The target is a DJ-1 family protein from bacteria, and the sequence shown may be only one domain of it.

Target: MAKVYVFLADGFEEIEALTVVDLLRRAGVDVTTVSITENNLVHGAHGIDVMADILFKDDLSEADMLVLPGGGLGTRNLLDHEGLKDLLIDYEKKGRYLAAICAAPSILGTHGLLKGKRAICYPGFEDKLTGAVVTNDKVVVDGKIITSKGAGTSIEFSLELIKILCGEEASNQILNGIQYQ

Starting binder: RDPREYNRIELVVNVQRQYFIVEFFADDKEERARLVEEHRAFRANVRRMSREELIRILERLRRIYRRVR

Predicted structure:
């Protein structure tokens, strides 16, 4: 069973975070939401509050993938978190998957994790994708790095994560089950 | 694009998007906290705001963005 951490900060984009959690759990992925605040109750960018499963801690090294949802304030709060920075760098060194959507790819770029990688982000954040080859696709996969544009591509982003973690057949079953087509 | 070319809905949408942007780019924690609170107040009051108020807010947020980006 694949294991995924989804990180939540005050100001997180609700569509992006919750679509990832919902769709990956439908596929049987072990998804744990992690609050980077001191509170399990995390305030979304559009006023939807979510109870995270756990608080950030030093021992988060066992997952297959880390997922960074976007938001303006939410992305900045994730970017400023030193523990998360160290964890992202450790996961890259271990060859684990790093996924980010909307403004959140700027976190990977700022921490030096996109050098020479194809990537995408929310319009206006491209200069923060330091060293990346910025593309124009809804979802970009380059090695262990997965990036996407924003709330409107959350389903495609999540289906690609499911394809990576569970295979194409599982991804197609989720696509059909949510009436995407 | 010139804010005066926008209709009311376009102004509201662009103000909301501009808050999203400046909340990320503002490095000063006190300024960021003020912007977050202004954004919350904007959402609570937007129905009563005039077109001219919306234009002034958008122009101010764009000036902040140019300074902090």
């Amino acid at each position: 069973m694949a294991k995924v951490y989804v990180f939540l900060a005050d100001g997180f984009e609700e569509i992006e975070a919750l679509t990832v959690v919902d769709l990956l759990r439908r596929a049987g992925v072990d998804v744990t939401t992690v609050s980077i605040t001191e509170n399990n109750l995390v305030h979304g960018a559009h006023g939807i509050d979510v109870m995270a499963d756990i608080l950030f801690k030093d021992d988060l090294s066992e997952a297959d993938m880390l997922v960074l949802p976007g938001g303006g304030l939410g992305t900045r709060n994730l970017l400023d978190h030193e523990g998360l920075k160290d964890l992202l760098i450790d996961y890259e060194k271990k060859g684990r998957y790093l996924a980010a959507i909307c403004a959140a790819p700027s976190i990977l770029g700022t921490h030096g994790l996109l050098k020479g990688k194809r990537a995408i982000c929310y319009p206006g954040f491209e200069d923060k994708l330091t060293g990346a080859v910025v593309t124009n696709d809804k979802v970009v996969v380059d090695g262990k790095i997965i990036t996407s544009k924003g709330a409107g591509t959350s389903i495609e982003f999540s289906l690609e994560l499911i394809k990576i973690l569970c295979g194409e057949e599982a991804s197609n079953q989720i696509l059909n089950g949510i009436q995407y087509q | 694009r010139d804010p005066r070319e926008y209709n009311r809905i376009e102004l509201v949408v662009n103000v909301q998007r501009q808050y999203f942007i400046v909340e990320f780019f503002a490095d000063d924690k006190e300024e960021r906290a003020r912007l977050v609170e202004e954004h919350r107040a904007f959402r609570a009051n937007v129905r009563r705001m005039s077109r001219e108020e919306l234009i002034r807010i958008l122009e101010r947020l764009r000036r902040i963005y140019r300074r902090v980006r």

All structures here are models, and every effect on binding comes from a computed interface score rather than a measurement.

### Mutant 1

This mutant put serine in place of Arg17, glutamine in place of Glu23 and threonine in place of Phe24, all on the binder's first helix. Arg17 had packed against the target's Tyr122, and Glu23 had only grazed Gly72, Leu73 and Arg76. Phe24 did much more: its ring lay against Gly72, Thr75, Arg76, Leu79, Phe125 and Lys128, while its backbone hydrogen-bonded to Arg76.

The mutant was expected to be a much weaker binder than the starting design, which stayed the running best. The model no longer placed the three new side chains reliably, so there are no new contacts to read. A likely contributor is threonine, which is too small and too polar to replace a phenylalanine ring, but the three swaps were not tested apart.

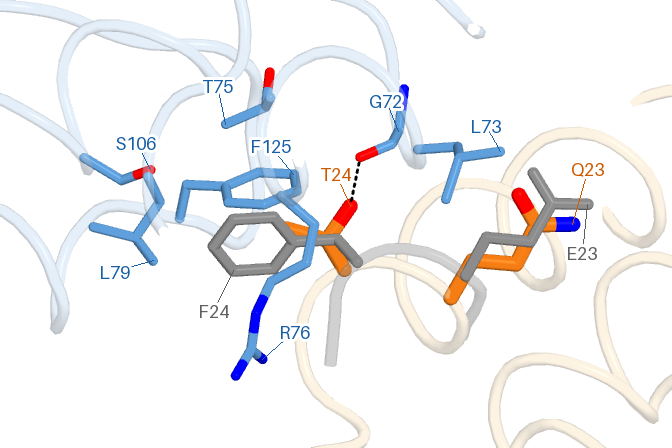
Threonine in place of Phe24 and glutamine in place of Glu23, near target residues Gly72, Leu73, Thr75, Arg76, Leu79, Ser106 and Phe125 (old side chains gray, new ones orange, target blue). These views use one predicted model apiece and draw its polar contacts as dashes; the text counts only contacts that most of the models share.

### Mutant 2

Here phenylalanine went in place of Ile21, glycine in place of Glu23 and tyrosine in place of His39. Ile21, on the first helix, and His39, on the second, had no lasting contact with the target. Glu23 still had its light touch on Gly72, Leu73 and Arg76.

The predicted effect was positive, and this mutant became the running best. Phe21 now packed on the target's Tyr122 and Phe125, Tyr39 hydrogen-bonded to His46, and the binder's Arg43 settled against His46 too. Gly23 touched the same three residues as lightly as before, and Phe25 lost its packing on Lys128. The gain probably owes something to a new aromatic side chain meeting two aromatic target residues, though the swaps came as a set.

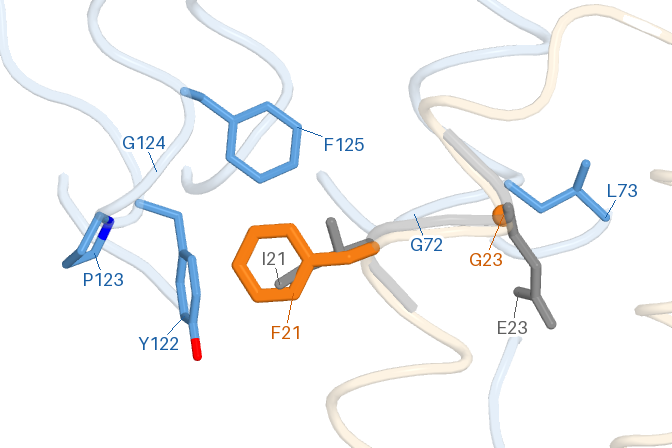
Phenylalanine in place of Ile21 and glycine in place of Glu23, with target residues Gly72, Leu73, Tyr122, Pro123, Gly124 and Phe125.

### Mutant 3

Two loop positions changed: serine in place of Asn7 and valine in place of Ala26. Asn7 had no steady contact with the target. Ala26 made a hydrogen bond to Arg76 through its backbone, with no contact from its side chain.

The modelled interface improved, and the mutant became the running best. Ser7 still touched nothing, and Val26 kept the same backbone hydrogen bond. The one visible gain was next door, where Phe25 packed on Lys128 again. That may be part of the benefit, but the contacts don't show which swap brought it about.

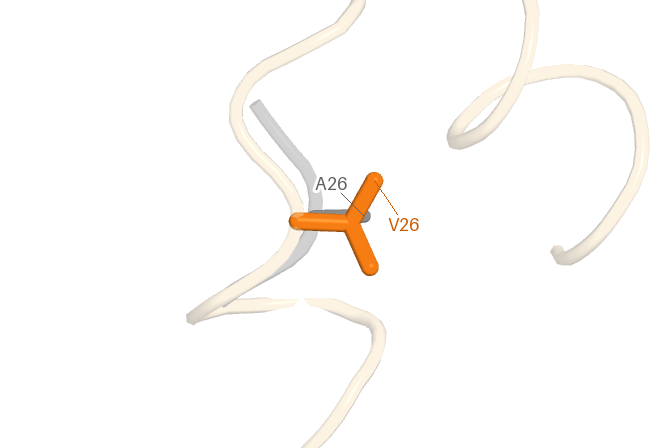
Valine in place of Ala26, with no target residue close enough to be drawn.

### Mutant 4

Leucine replaced Phe25, at the end of the first helix, and serine replaced Asp27, in the loop that follows. Phe25 had packed on the target's Phe125 and Lys128. Asp27 had formed a salt bridge with Arg76.

This pair was expected to hurt badly, and the running best stayed put. Leu25 only brushed Arg76 and Lys128, Ser27 reached nothing, and the backbone hydrogen bond from Val26 to Arg76 disappeared. Serine has no charge to offer an arginine, and leucine has no aromatic ring, so both swaps could plausibly have contributed.

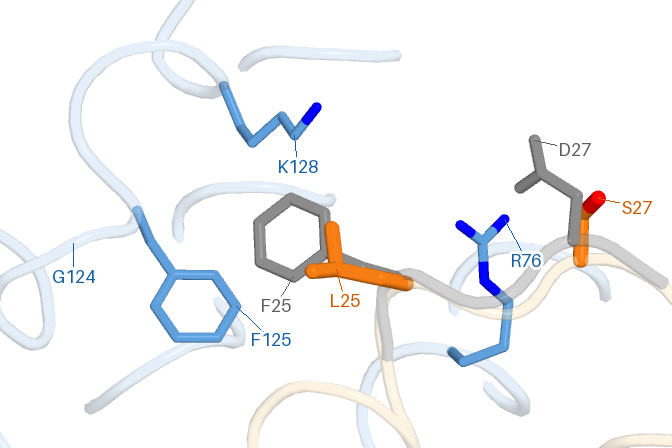
Leucine in place of Phe25 and serine in place of Asp27, with target residues Arg76, Gly124, Phe125 and Lys128.

### Mutant 5

This one put isoleucine in place of Phe21 and glutamate in place of Gly23. Phe21 had packed on Tyr122 and Phe125, and Gly23 had made only marginal contact with Gly72, Leu73 and Arg76.

The mutant was expected to be a much weaker binder, so the running best was unchanged. Ile21 lost its hold on the target. Glu23 packed on Gly72, Arg17 gained a hydrogen bond to Tyr122, and Tyr39 packed on His46, yet none of this made up the difference. Isoleucine is smaller than phenylalanine and not aromatic, which probably matters beside Tyr122 and Phe125.

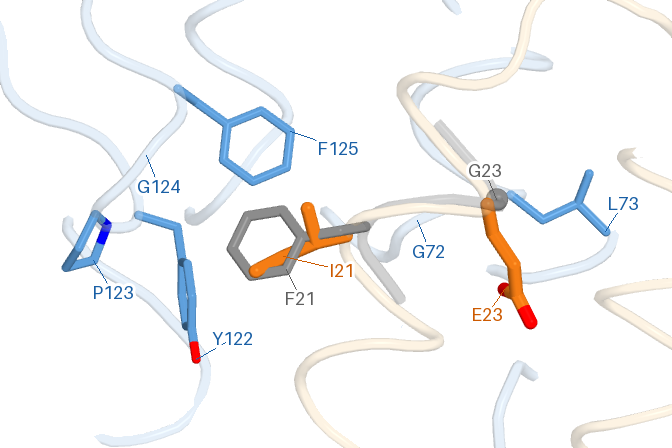
Glutamate in place of Gly23 and isoleucine in place of Phe21, with target residues Gly72, Leu73, Tyr122, Pro123, Gly124 and Phe125.

### Mutant 6

Three first-helix phenylalanines changed together: leucine in place of Phe20, tyrosine in place of Phe21 and leucine in place of Phe25. Phe20 had the widest reach of the three, across Gly71, Gly72, Cys102, Tyr122 and Phe125. Phe21 packed on Tyr122 and Phe125, and Phe25 on Phe125 and Lys128.

The modelled interface deteriorated sharply, and the running best stood. None of the new side chains had a trustworthy position. Losing two aromatic rings at once is a reasonable suspect, but this mutant can't say how tyrosine at 21 would do alone.

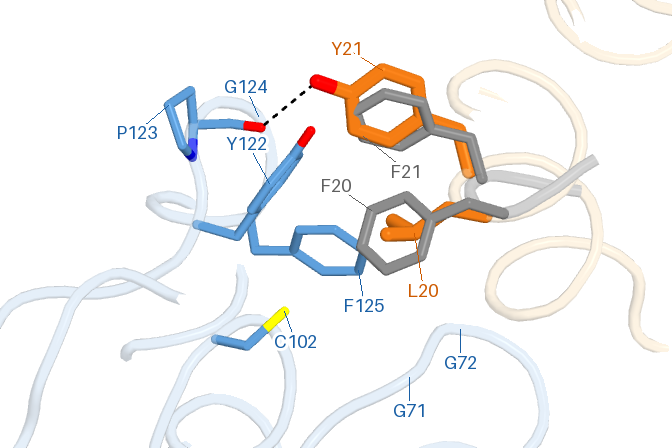
Leucine in place of Phe20 and tyrosine in place of Phe21, with target residues Gly71, Gly72, Cys102, Tyr122, Pro123, Gly124 and Phe125.

### Mutant 7

Asparagine took the place of Arg17 and leucine the place of Phe25. By this stage Arg17 was making only faint contact with Tyr122 and Pro123, while Phe25 packed on Phe125 and Lys128.

The predicted effect was strongly negative, and the running best was kept. Asn17 touched nothing steadily, and Leu25 again made just slight contact with Arg76 and Lys128. The loss of the aromatic ring at 25 looks like the larger change, though the shorter, uncharged side chain at 17 may have added to it.

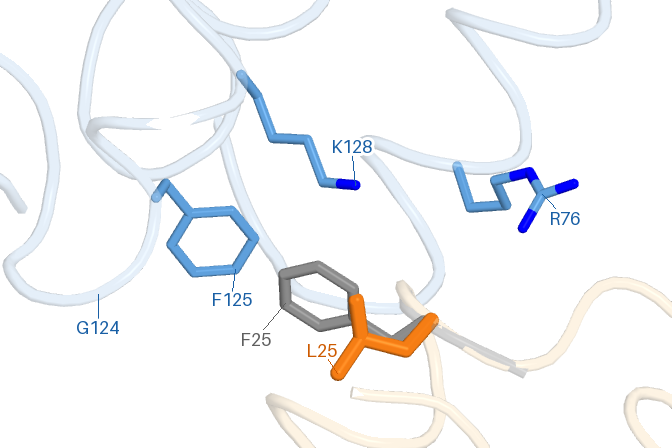
Leucine in place of Phe25, with target residues Arg76, Gly124, Phe125 and Lys128.

### Mutant 8

Methionine replaced Phe20 and glutamate replaced Gly23. Phe20 had covered Gly71, Gly72, Cys102, Tyr122 and Phe125, and Gly23 had touched its neighbors only lightly.

The predicted effect was close to neutral, and the running best remained in place. Met20 held on to Gly72 and Tyr122 but lost the other three. Glu23 packed on Leu73, while Arg32 gave up its own packing there. Methionine is still large and greasy, which may be why the cost was so small, unless one swap offset the other.

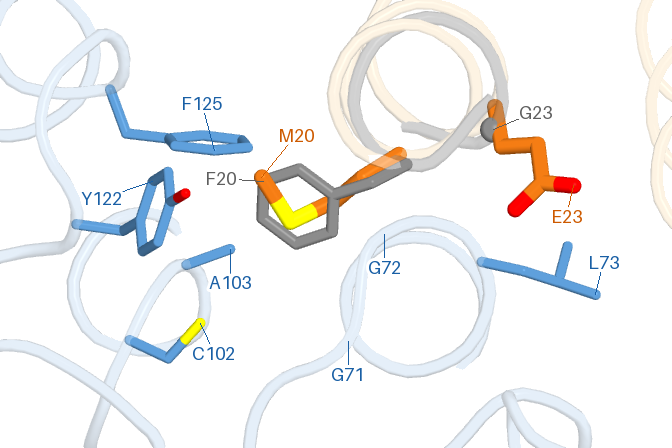
Methionine in place of Phe20 and glutamate in place of Gly23, with target residues Gly71, Gly72, Leu73, Cys102, Ala103, Tyr122 and Phe125.

### Mutant 9

Valine went in at two positions, in place of Phe21 and in place of Asp27. Phe21 had packed on Tyr122 and Phe125, and Asp27 had held its salt bridge to Arg76.

The mutant was expected to be a far weaker binder, and the running best did not change. Neither valine was placed with any certainty. Valine is smaller than phenylalanine and has no charge to replace aspartate's, so either swap could have done the harm.

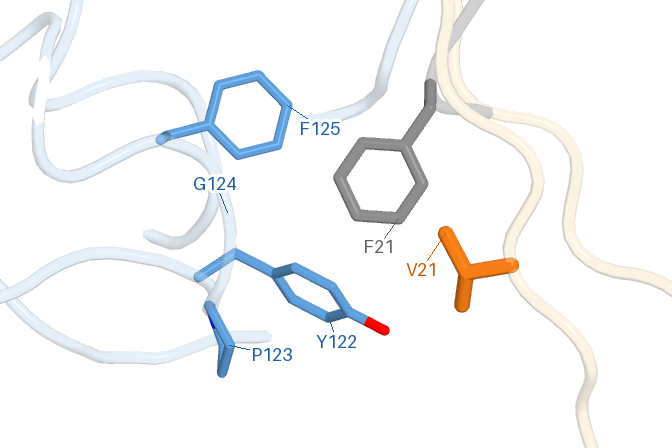
Valine in place of Phe21, laid onto the earlier design's pose, with target residues Tyr122, Pro123, Gly124 and Phe125.

### Mutant 10

Valine replaced Phe25, and alanine replaced Val26. Phe25 had packed on Phe125 and Lys128, and Val26 had supplied the backbone hydrogen bond to Arg76.

These swaps were expected to hurt a great deal, leaving the running best as it was. The model was unsure where either new residue sat. Valine's small side chain probably can't cover what the phenylalanine did. Alanine at 26 had made the same backbone hydrogen bond in the starting design, so its part here is unclear.

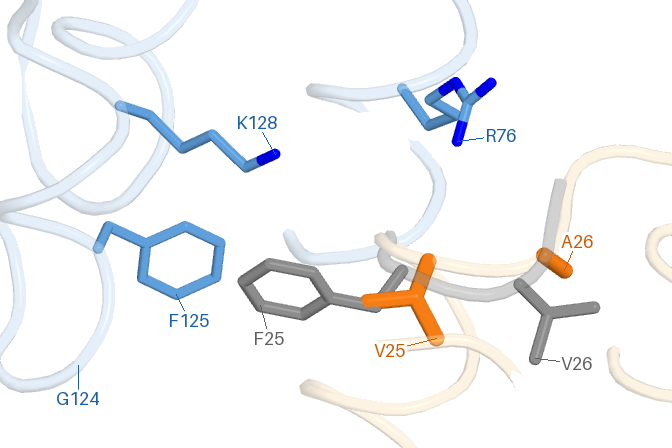
Valine in place of Phe25 and alanine in place of Val26, with target residues Arg76, Gly124, Phe125 and Lys128.

### Mutant 11

Phenylalanine replaced Tyr19, and leucine replaced Gly23, both on the first helix. Tyr19 had no steady contact with the target, and Gly23 had just its slight touch on Gly72, Leu73 and Arg76.

The mutant was expected to be a stronger binder and became the running best. Leu23 packed on the target's Leu73, and the side chain of Tyr39 now hydrogen-bonded to the backbone of Ala45. Phe19 still met nothing. One greasy side chain against another is a sensible reason for the gain, although any indirect help from Phe19 can't be ruled out.

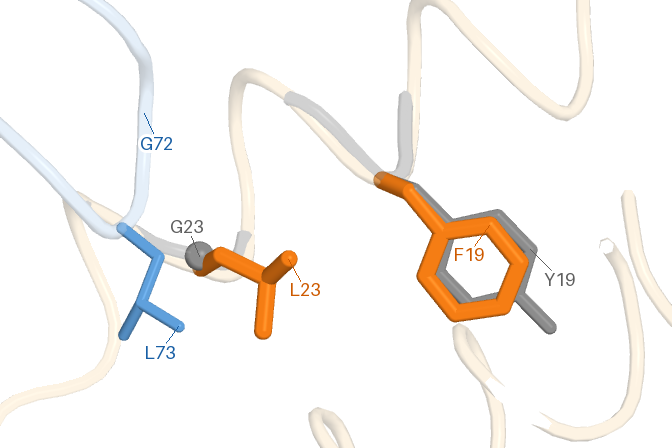
Leucine in place of Gly23 and phenylalanine in place of Tyr19, with target residues Gly72 and Leu73.

### Mutant 12

Valine took the place of Phe24, and arginine the place of Tyr39. Phe24 had packed on Gly72, Thr75, Arg76, Leu79, Phe125 and Lys128, with its backbone bonded to Arg76. Tyr39's side chain had bonded to the backbone of Ala45.

The modelled interface deteriorated severely, and the running best survived. Val24 kept the backbone hydrogen bond but packed only on Gly72 and Phe125. Arg39 still bonded to the Ala45 backbone, and Phe20 and Phe21 picked up Ala103 and Gly124. The lost coverage at 24 is the likeliest cause, since valine is much smaller than phenylalanine.

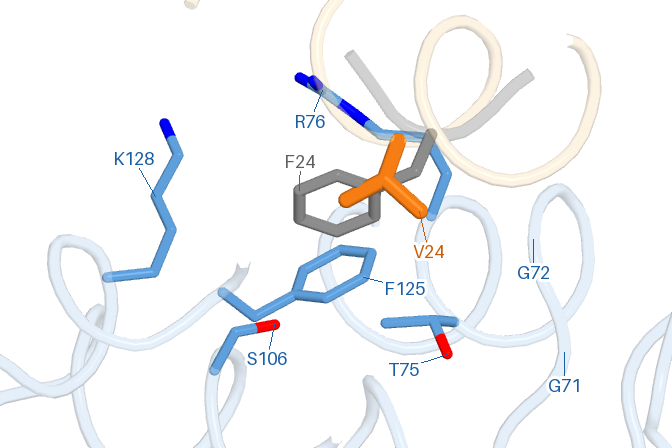
Valine in place of Phe24, with target residues Gly71, Gly72, Thr75, Arg76, Ser106, Phe125 and Lys128.

### Mutant 13

This mutant carried leucine in place of Phe20 and glutamate in place of Arg43, on the second helix. Phe20 had packed on Gly71, Gly72, Cys102, Tyr122 and Phe125, and Arg43 on His46.

It was expected to be a weaker binder, and the running best held. Leu20 stayed on Tyr122 and Phe125 but lost the other three. Glu43 hydrogen-bonded to His46, as did Tyr39, and Phe21 packed on Gly124. Leucine's smaller side chain may explain the narrower contact, but the charge reversal at 43 can't be excluded.

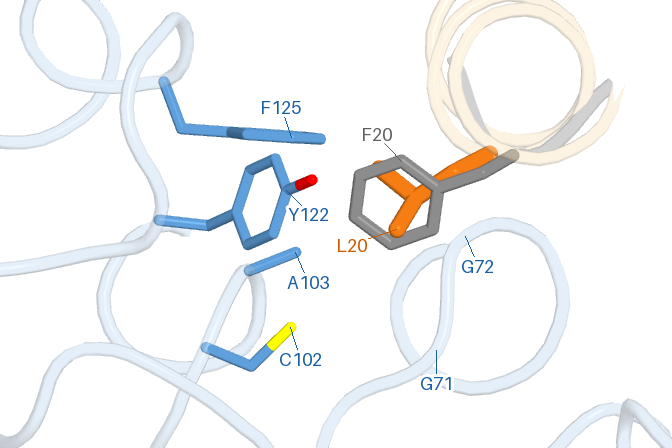
Leucine in place of Phe20, with target residues Gly71, Gly72, Cys102, Ala103, Tyr122 and Phe125.

### Mutant 14

Glutamate replaced Arg17, alanine replaced Val26 and glycine replaced Arg32. Arg17 had touched Tyr122 weakly, and Val26 had made its backbone hydrogen bond to Arg76. Arg32, on the second helix, had packed on Leu73 and Arg76 and formed a salt bridge with Asp80, despite sitting near the like charge of Arg76.

The predicted effect was strongly negative, and the running best stayed. No new residue had a dependable position. Glycine has no side chain with which to pair with Asp80, so the swap at 32 is a plausible cause among three.

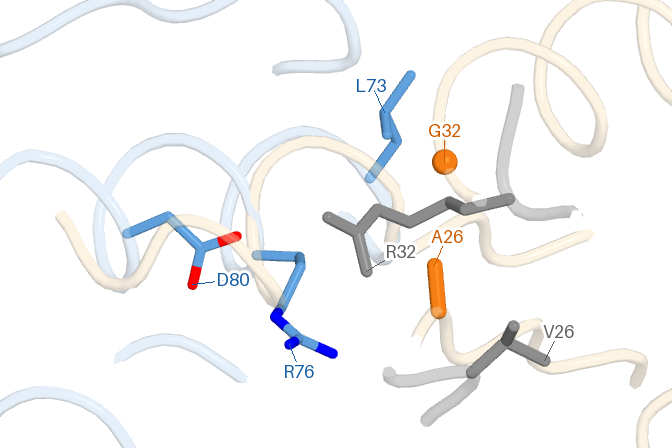
Glycine in place of Arg32 and alanine in place of Val26, laid onto the earlier design's pose, with target residues Leu73, Arg76 and Asp80.

### Mutant 15

Isoleucine replaced Val12, on the first helix, and valine replaced Ile55, on the third. Neither old residue had a steady contact with the target.

The predicted effect was negligible, so the running best was not replaced. The new residues made no steady contact either. Both swaps exchanged one greasy side chain for another of similar size, away from the target, which fits the flat result.

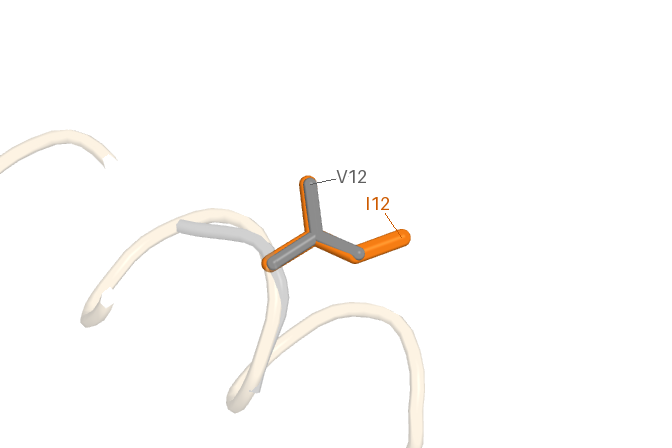
Isoleucine in place of Val12, with no target residue close enough to be drawn.

### Where the design ended up

The overall best was mutant 11, expected to be a much stronger binder than the starting design. It carried Ser7, Phe19, Phe21, Leu23, Val26 and Tyr39.

Final binder: RDPREYSRIELVVNVQRQFFFVLFFVDDKEERARLVEEYRAFRANVRRMSREELIRILERLRRIYRRVR

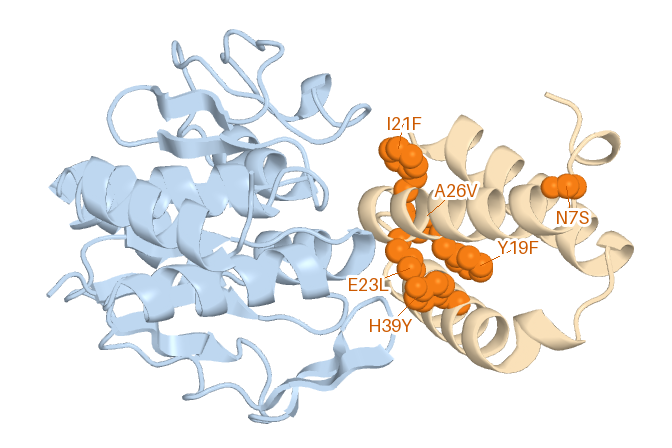
The whole final complex, target pale blue and binder pale orange, with side chains that differ from the start as orange spheres.

### What this target wants from a binder

The predictions favored a row of large, greasy side chains on the first helix. Phenylalanine at 20, 21, 24 and 25 covered the surface around Gly72, Tyr122, Phe125 and Lys128. Every mutant that put a smaller side chain at 21, 24 or 25 of the running best was predicted to be much weaker, though always with another swap alongside. Position 20 looked more forgiving: methionine came out about even, while leucine went with losses. At 23, leucine suited the greasy patch at Leu73, and glycine or glutamate was tolerated in some combinations.

Charge seemed to matter around the target's Arg76 and Asp80. The predictions favored keeping aspartate at 27 and arginine at 32, and the mutants that lost either one fared badly, again in company. Tyrosine at 39 and arginine at 43 are reasonable choices near Ala45 and His46, but neither was tested alone. Changes to Arg17 always came with large predicted losses, yet its contacts were mostly slight and its partners were disruptive, so its own value remains open.

What to avoid, on this evidence, is trimming the phenylalanines at 21, 24 and 25 or removing the charges at 27 and 32.